# Minibinder mutations against a GyrI-like domain

Target, a GyrI-like domain-containing protein from Actinomycetes: MGTQDVVVKDTDPVRVAELSAVAASFEPDDIGPVIQPLYGELHRRLGEAGIRPAGPGIAWYEYADGDGEAVRVHAGVVVAPHETTRGGVEVVDLPAVRAATIVHHGPMDGVDATWQVLARWIEDSGHRPLGLGGEVYLDYCPEDPSNGVTELQIPIAPETGDPQERP

Starting binder, 74 residues: MLTREERRLRLLNRNLARFEEFADFFEENGMPDLAEEIRDYARRVRGKPEFAYYLYGFLYSYRKMKEEILARQR

A model of the two together, with the target as the first chain:
């Protein structure tokens, strides 16, 4: 059942250590070469700064300034609430948001089909997306990506509902 | 000068033109149900610039499927 896989929920607020860079577009072949080196550099800087991960990796995407198709790619990992920006790593708070979510199992080269399910569901349900969304790497398996578990998330507008009919 | 929404609408329309090209390819190559799905989704998102960027994932998948079809013909 396709629709039973999409869950609308409020995400948890988290503190995230992250690096970011601009990709030419949201096309997977433009995103992959940007995000992979970002995670490599992030982990290196976290080790040097003594910042320990306290939860999953989180990537998220934003519209980039000035270019109509460029995106800013954020490669992050959840850290403890006491951590602050240092060692060349930005530490930011990601707030709770209402999001449409779906879990992707297996290697990331299949993730586009899962993003499509989520995008189709949002359009069909009438929800309004508020941004480009992101990915939470629930089970990150760098030695064997086929065992990965990734939650895709697209923030959606709070449900205001149709105006109630007035008696 | 274009606003962000006008730029996204232009991007949407460019990506939807690519949807139509893929739909034509799949229709001509024995996949008319997929072609109709592509055209139907294009109609659903037309005029909705907030969906412009999500279309990149669809286009990537369509390109990979087209490549597989062409490889089988060789």
């Amino acid at each position: 059942m396709g629709t039973q896989d999409v869950v609308v929920k409020d995400t948890d607020p988290v503190r995230v250590a992250e690096l970011s860079a601009v990709a030419a577009s949201f096309e997977p072949d433009d995103i992959g070469p940007v995000i992979q080196p970002l995670y490599g550099e992030l982990h290196r800087r976290l080790g040097e700064a003594g910042i320990r991960p306290a939860g999953p990796g989180i990537a998220w995407y934003e519209y980039a300034d000035g270019d109509g198709e460029a995106v800013r790619v954020h490669a992050g990992v959840v850290v403890a609430p006491h951590e602050t920006t240092r060692g060349g790593v930005e530490v930011v708070d990601l707030p709770a948001v209402r999001a449409a979510t779906i879990v992707h199992h297996g290697p990331m080269d299949g993730v586009d089909a899962t993003w499509q399910v989520l995008a189709r569901w949002i359009e069909d349900s009438g929800h309004r997306p508020l941004g480009l969304g992101g990915e939470v790497y629930l089970d990150y398996c760098p030695e064997d990506p086929s065992n990965g578990v990734t939650e895709l998330q697209i923030p959606i507008a709070p449900e205001t509902g149709d105006p109630q009919e007035r008696p | 000068m274009l606003t962000r929404e006008e730029r996204r609408l232009r991007l949407l329309n460019r990506n939807l033109a690519r949807f139509e090209e893929f739909a034509d390819f799949f229709e001509e190559n024995g996949m008319p149900d997929l072609a109709e799905e592509i055209r139907d989704y294009a109609r659903r998102v037309r005029g909705k610039p907030e969906f412009a960027y999500y279309l990149y994932g669809f286009l990537y998948s369509y390109r990979k499927m087209k490549e597989e079809i062409l490889a089988r013909q060789r």

The target site combines a helical face (D112 to D124), a hydrophobic patch (P129, L132, I154) and acidic residues such as E27, D29 and E69. The binder meets it mainly with helix 3, flanked by helices 1 and 2. The starting binder is the first lead, and each candidate is built on and compared with the current lead.

All structures and binding changes here come from calculation, not from experiment.

## K to Y at position 48, F to Q at position 58

This candidate is predicted to be strongly deleterious. In the lead, binder K48 forms a salt bridge with target E123, and binder F58 lies against target Q116, A119 and R120. The mutations remove a charge and an aromatic ring, but the complex is too uncertain to interpret.

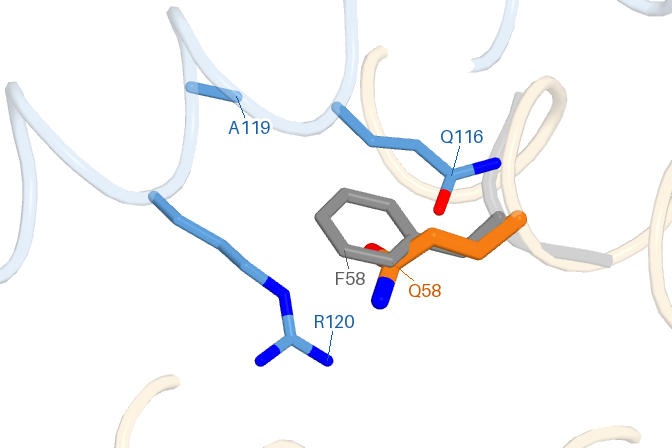
F to Q at position 58 near target Q116, A119 and R120, with the old side chain gray, the new one orange and target residues blue. Dashes in these pictures mark polar contacts in a single prediction; the description keeps to bonds found in a majority of the models.

## R to A at position 8, F to N at position 51

The calculation disfavors this pair. Binder A8 loses the contact with target Y63. N51 hydrogen-bonds to target E123 but gives up the ring's packing on I122, E123 and P129, probably a poor trade on a partly hydrophobic surface. Binder R44 also loses its bridge to E123.

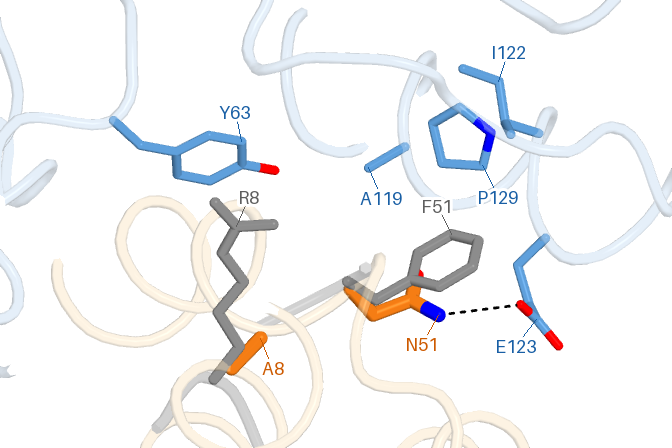
R to A at position 8 and F to N at position 51, with target Y63, I122, E123 and P129.

## R to E at position 8, E to I at position 50

Together these mutations are predicted to be neutral, and the lead stays. Binder E8 still rests on target Y63 and adds a hydrogen bond to it, while I50 takes over the contact with target P129. Neither position appears to depend on its original charge.

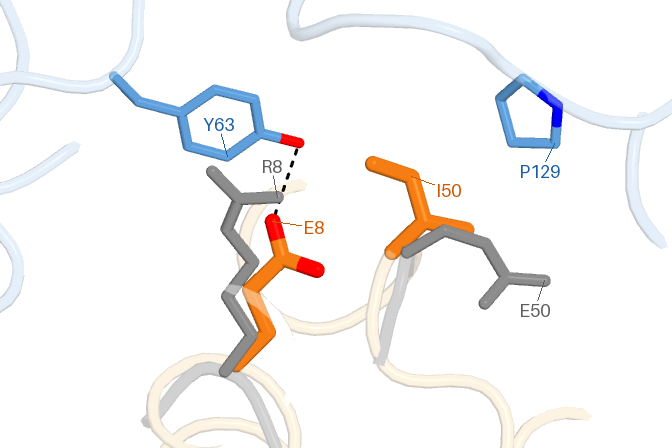
R to E at position 8 and E to I at position 50, with target Y63 and P129.

## Y to A at position 56, F to H at position 58

This combination is strongly disfavored by the calculation, which finds no reliable binding arrangement. Binder Y56 normally covers target S25, F26 and E27 and hydrogen-bonds to E69, a reach alanine lacks. Histidine also makes the ring at 58 smaller and more polar.

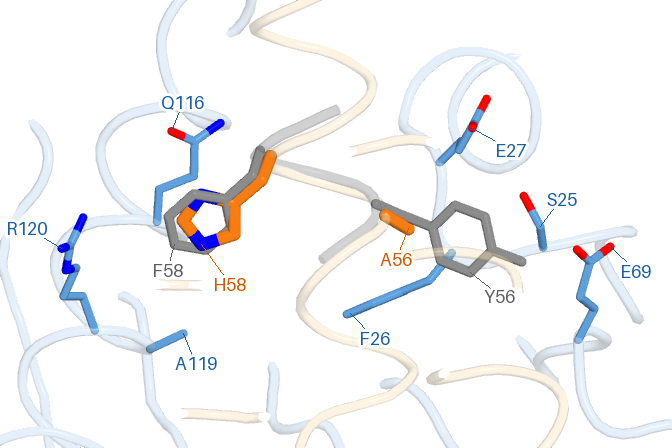
Y to A at position 56 and F to H at position 58, with target S25 to E27, E69, Q116, A119 and R120.

## R to K at position 44, F to L at position 58

The predicted effect is strongly deleterious. Binder K44 keeps the salt bridge to target D124 but not to E123. L58 touches only target Q116, leaving A119 and R120, and binder Y41 loses its hydrogen bond to the A119 backbone. Conservative mutations can thus loosen several neighboring contacts.

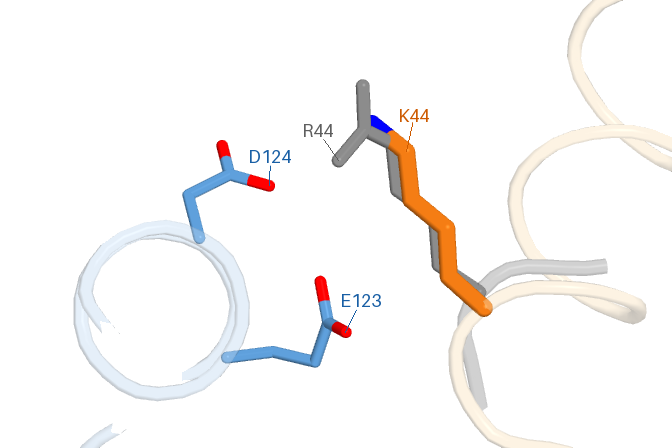
R to K at position 44, with target E123 and D124.

## Y to L at position 41, Y to F at position 60

The calculation strongly disfavors this candidate. Binder L41 retains target R120 but loses E123 and the bond to A119. F60 keeps the contacts with target P28, D29 and D112 and adds E27. The binder shifts, and its F58 leaves A119 and R120, suggesting that the rings at 41 and 58 support each other.

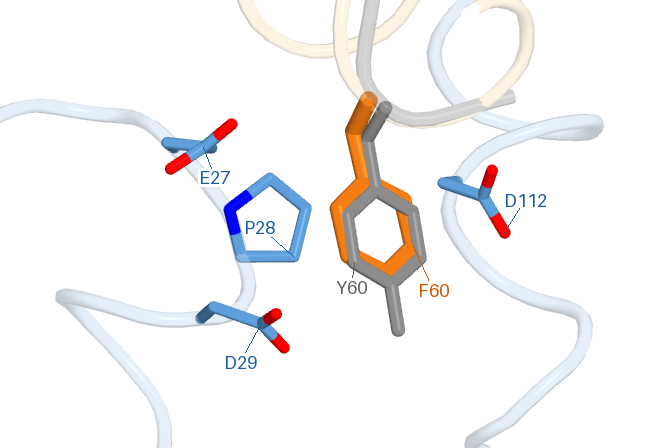
Y to F at position 60, with target E27, P28, D29 and D112.

## Y to M at position 54, R to N at position 63

These mutations are predicted to be strongly deleterious. Binder M54 stays in the hydrophobic patch but loses target L132 and a hydrogen bond to the G131 backbone. Neutral N63 cannot replace arginine's salt bridges to target E27 and D29. Either change could be responsible.

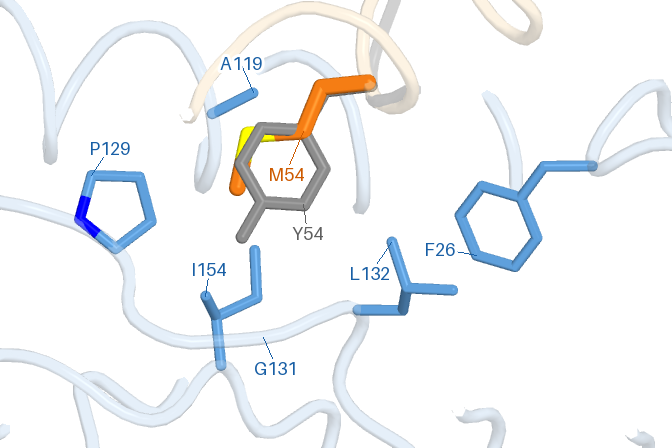
Y to M at position 54, with target A119, P129, G131, L132 and I154.

## L to V at position 11, F to L at position 51

This pair is disfavored by the calculation. Binder V11 still touches target E69, but L51 holds only target E123, losing I122 and P129. Like asparagine, leucine seems unable to span the surface that phenylalanine covers.

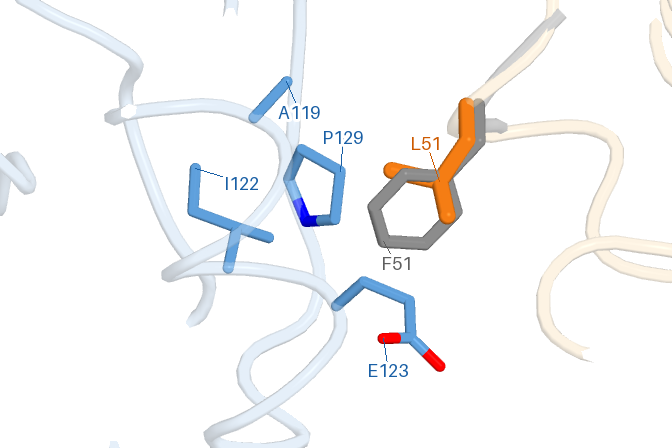
F to L at position 51, with target I122, E123 and P129.

## K to Q at position 48, F to W at position 58

A strongly deleterious effect is predicted. Binder Q48 only grazes target E123, with no charge to form a salt bridge. W58 keeps target Q116, A119 and R120, but binder Y41 loses its bond to A119, perhaps because the larger ring crowds it.

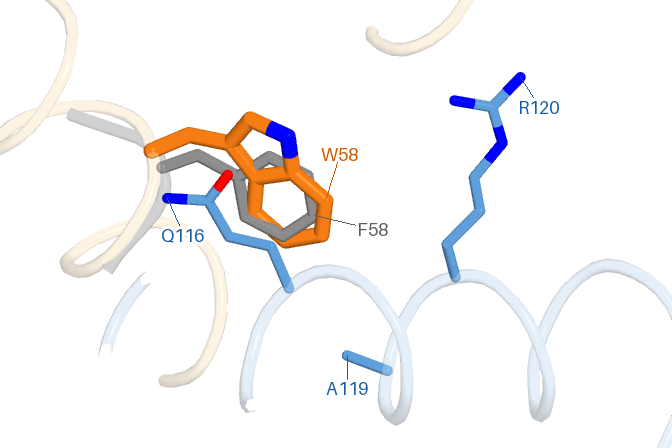
F to W at position 58, with target Q116, A119 and R120.

## E to R at position 28, G to P at position 57

This candidate is predicted to be beneficial and becomes the current lead, carrying both mutations forward. Binder position 28 has no stable target contact before or after. P57 keeps the backbone hydrogen bond to target Q116 and adds packing against D112 and W115. Proline often disrupts helices, but here it plausibly fills space left by glycine, although its effect is not isolated.

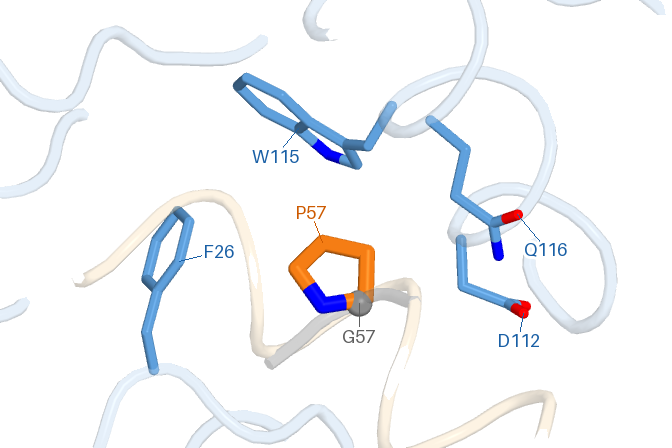
G to P at position 57, with target F26, D112, W115 and Q116.

## R to N at position 4, Y to E at position 41

The calculation strongly disfavors these mutations and cannot place the binder with confidence. In the current lead, binder R4 bridges to target D65, and Y41 lies on target R120 and E123. Glutamate would remove that ring and put a negative charge near E123, which may repel it.

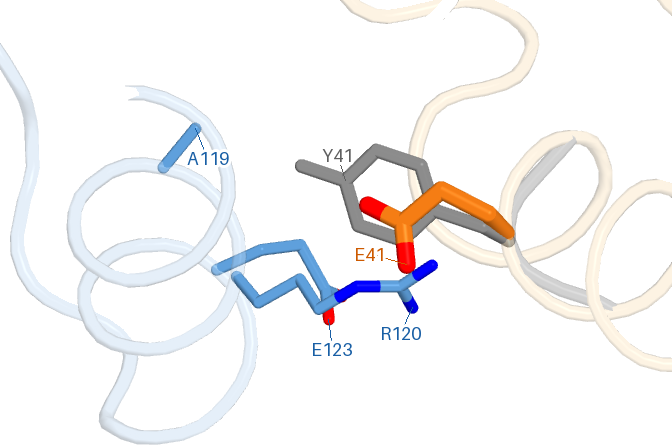
Y to E at position 41, laid onto the lead's pose, with target A119, R120 and E123.

## E to Q at position 50, F to Y at position 58

The pair is predicted to be strongly deleterious. Binder Q50 preserves the contact with target P129. Y58 gains a hydrogen bond to the target Q116 backbone but stops packing on A119 and R120. Satisfying the added hydroxyl may draw the ring out of place.

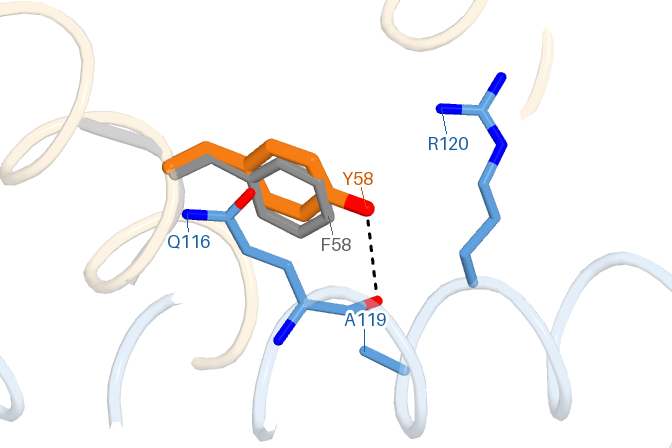
F to Y at position 58, with target Q116, A119 and R120.

## Y to Q at position 41, F to Y at position 58

This candidate is strongly disfavored by the calculation. Binder Q41 offers only a hydrogen bond to target E123, and Y58 again contacts just Q116. Binder R44 and K48 lose salt bridges to target D124 and E123 respectively, and R44 approaches the like-charged target R120.

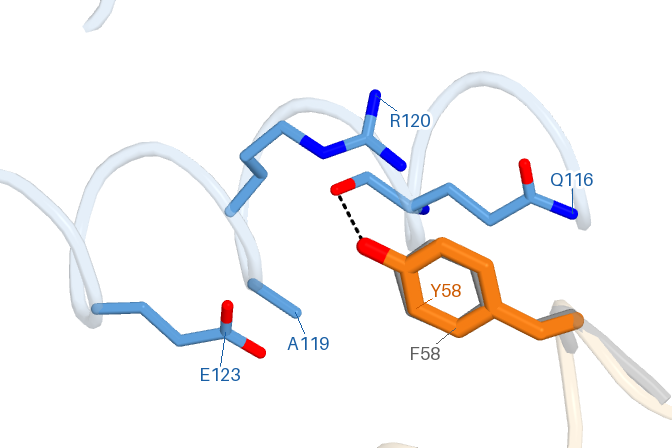
F to Y at position 58, with target Q116, A119, R120 and E123.

## M to G at position 1, Y to H at position 53

The calculation favors this pair, and both mutations enter the current lead. Binder position 1 makes no lasting contact either way. H53 keeps target F26, Y63, L132 and a hydrogen bond to the G68 backbone, while releasing E69, A70 and V71. Binder P57 now reaches target F26, and R7 bonds to the G66 backbone. The smaller ring may let the binder settle better, though the contacts give no clear explanation.

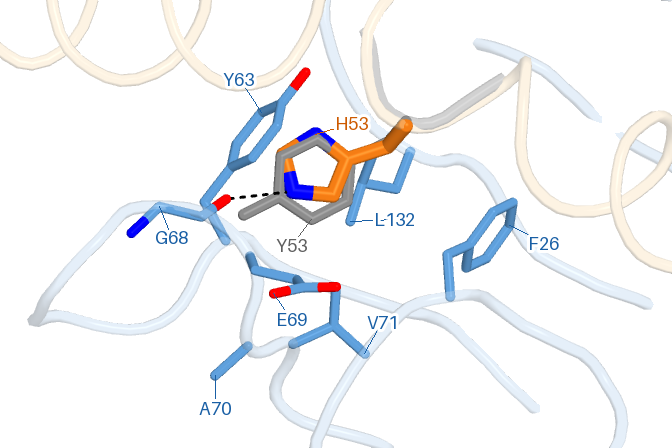
Y to H at position 53, with target F26, Y63, G68 to V71 and L132.

## R to K at position 8, F to Y at position 58

These mutations are predicted to be deleterious. Binder K8 stays on target Y63. Y58 hydrogen-bonds to target Q116 and R120 but again forfeits packing on A119 and R120. Tyrosine is now disfavored alongside three different partners, which points to the hydroxyl as a shared problem.

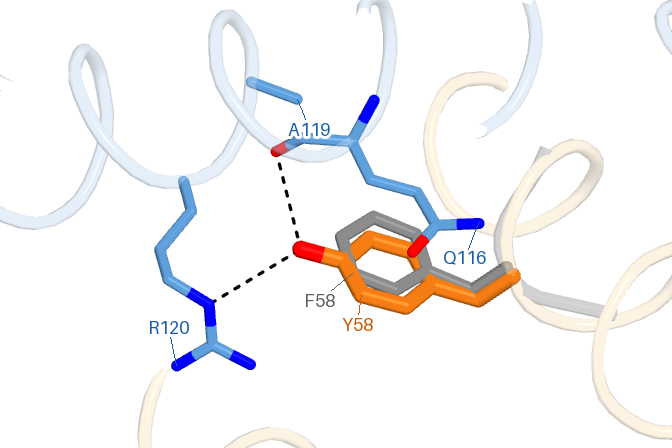
F to Y at position 58, with target Q116, A119 and R120.

## Y to F at position 41, Y to L at position 54

The predicted effect is beneficial, and the current lead takes both mutations. Binder F41 stays on target R120 and E123, and L54 on target P129, L132 and I154. The backbone hydrogen bonds to target A119 and G131 disappear, so packing seems to matter more than either bond. Unlike methionine earlier, leucine retains L132. The contacts do not show which mutation supplies the gain.

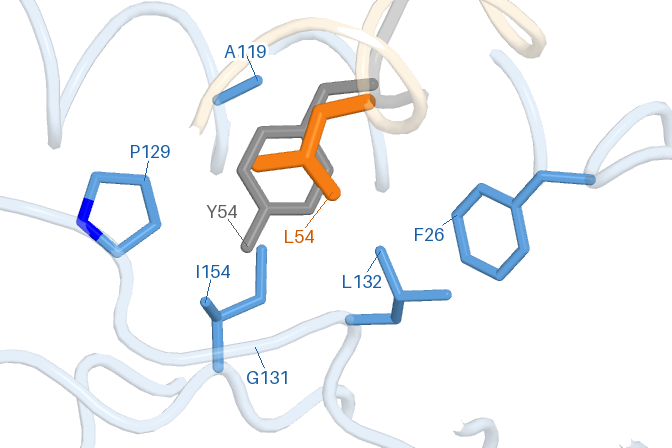
Y to L at position 54, with target P129, G131, L132 and I154.

## H to V at position 53, F to S at position 58

This candidate is disfavored by the calculation. Binder V53 touches target F26, Y63 and L132 but cannot supply histidine's hydrogen bond to G68. S58 reaches only target Q116, and binder P57 loses its bond to that residue. New contacts from binder E37 and Y62 to target R120 may partly offset the missing ring.

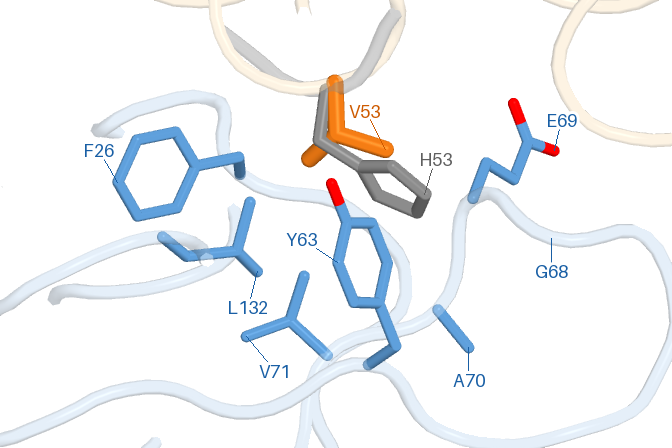
H to V at position 53, with target F26, Y63, G68, E69 and L132.

## The final design

The best design overall carries G1, R28, F41, H53, L54 and P57. It is strongly favored over the start by the calculation, with a confidently predicted interface.

Final sequence: GLTREERRLRLLNRNLARFEEFADFFERNGMPDLAEEIRDFARRVRGKPEFAHLLYPFLYSYRKMKEEILARQR

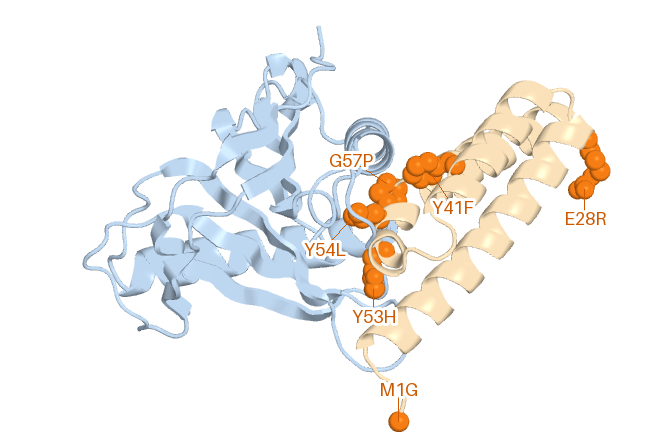
The final complex, with the target pale blue, the binder pale orange and side chains that differ from the start as orange spheres.

## What the predictions favor at this site

Mutations were always paired, so preferences at single positions are inferences. The predictions favor phenylalanine at binder positions 41, 51 and 58, covering target Q116 to E123 and P129. Position 58 has the most evidence: every candidate replacing it is disfavored, whether the side chain is smaller, larger or more polar.

Along helix 3, they favor a small hydrogen-bonding ring at binder 53 near target Y63 and G68, leucine at 54 in the hydrophobic patch, and proline at 57 against target F26 and W115. Binder Y56 and Y60 remain over target S25 to D29.

Around this core, the favored designs keep binder R44 and K48 facing target E123, and binder R63 facing target E27 and D29. Binder positions 8 and 50 appear more tolerant. The changes to avoid are neutralizing those salt bridges, removing the ring at 41 or 51, and trading aromatic packing for a polar contact.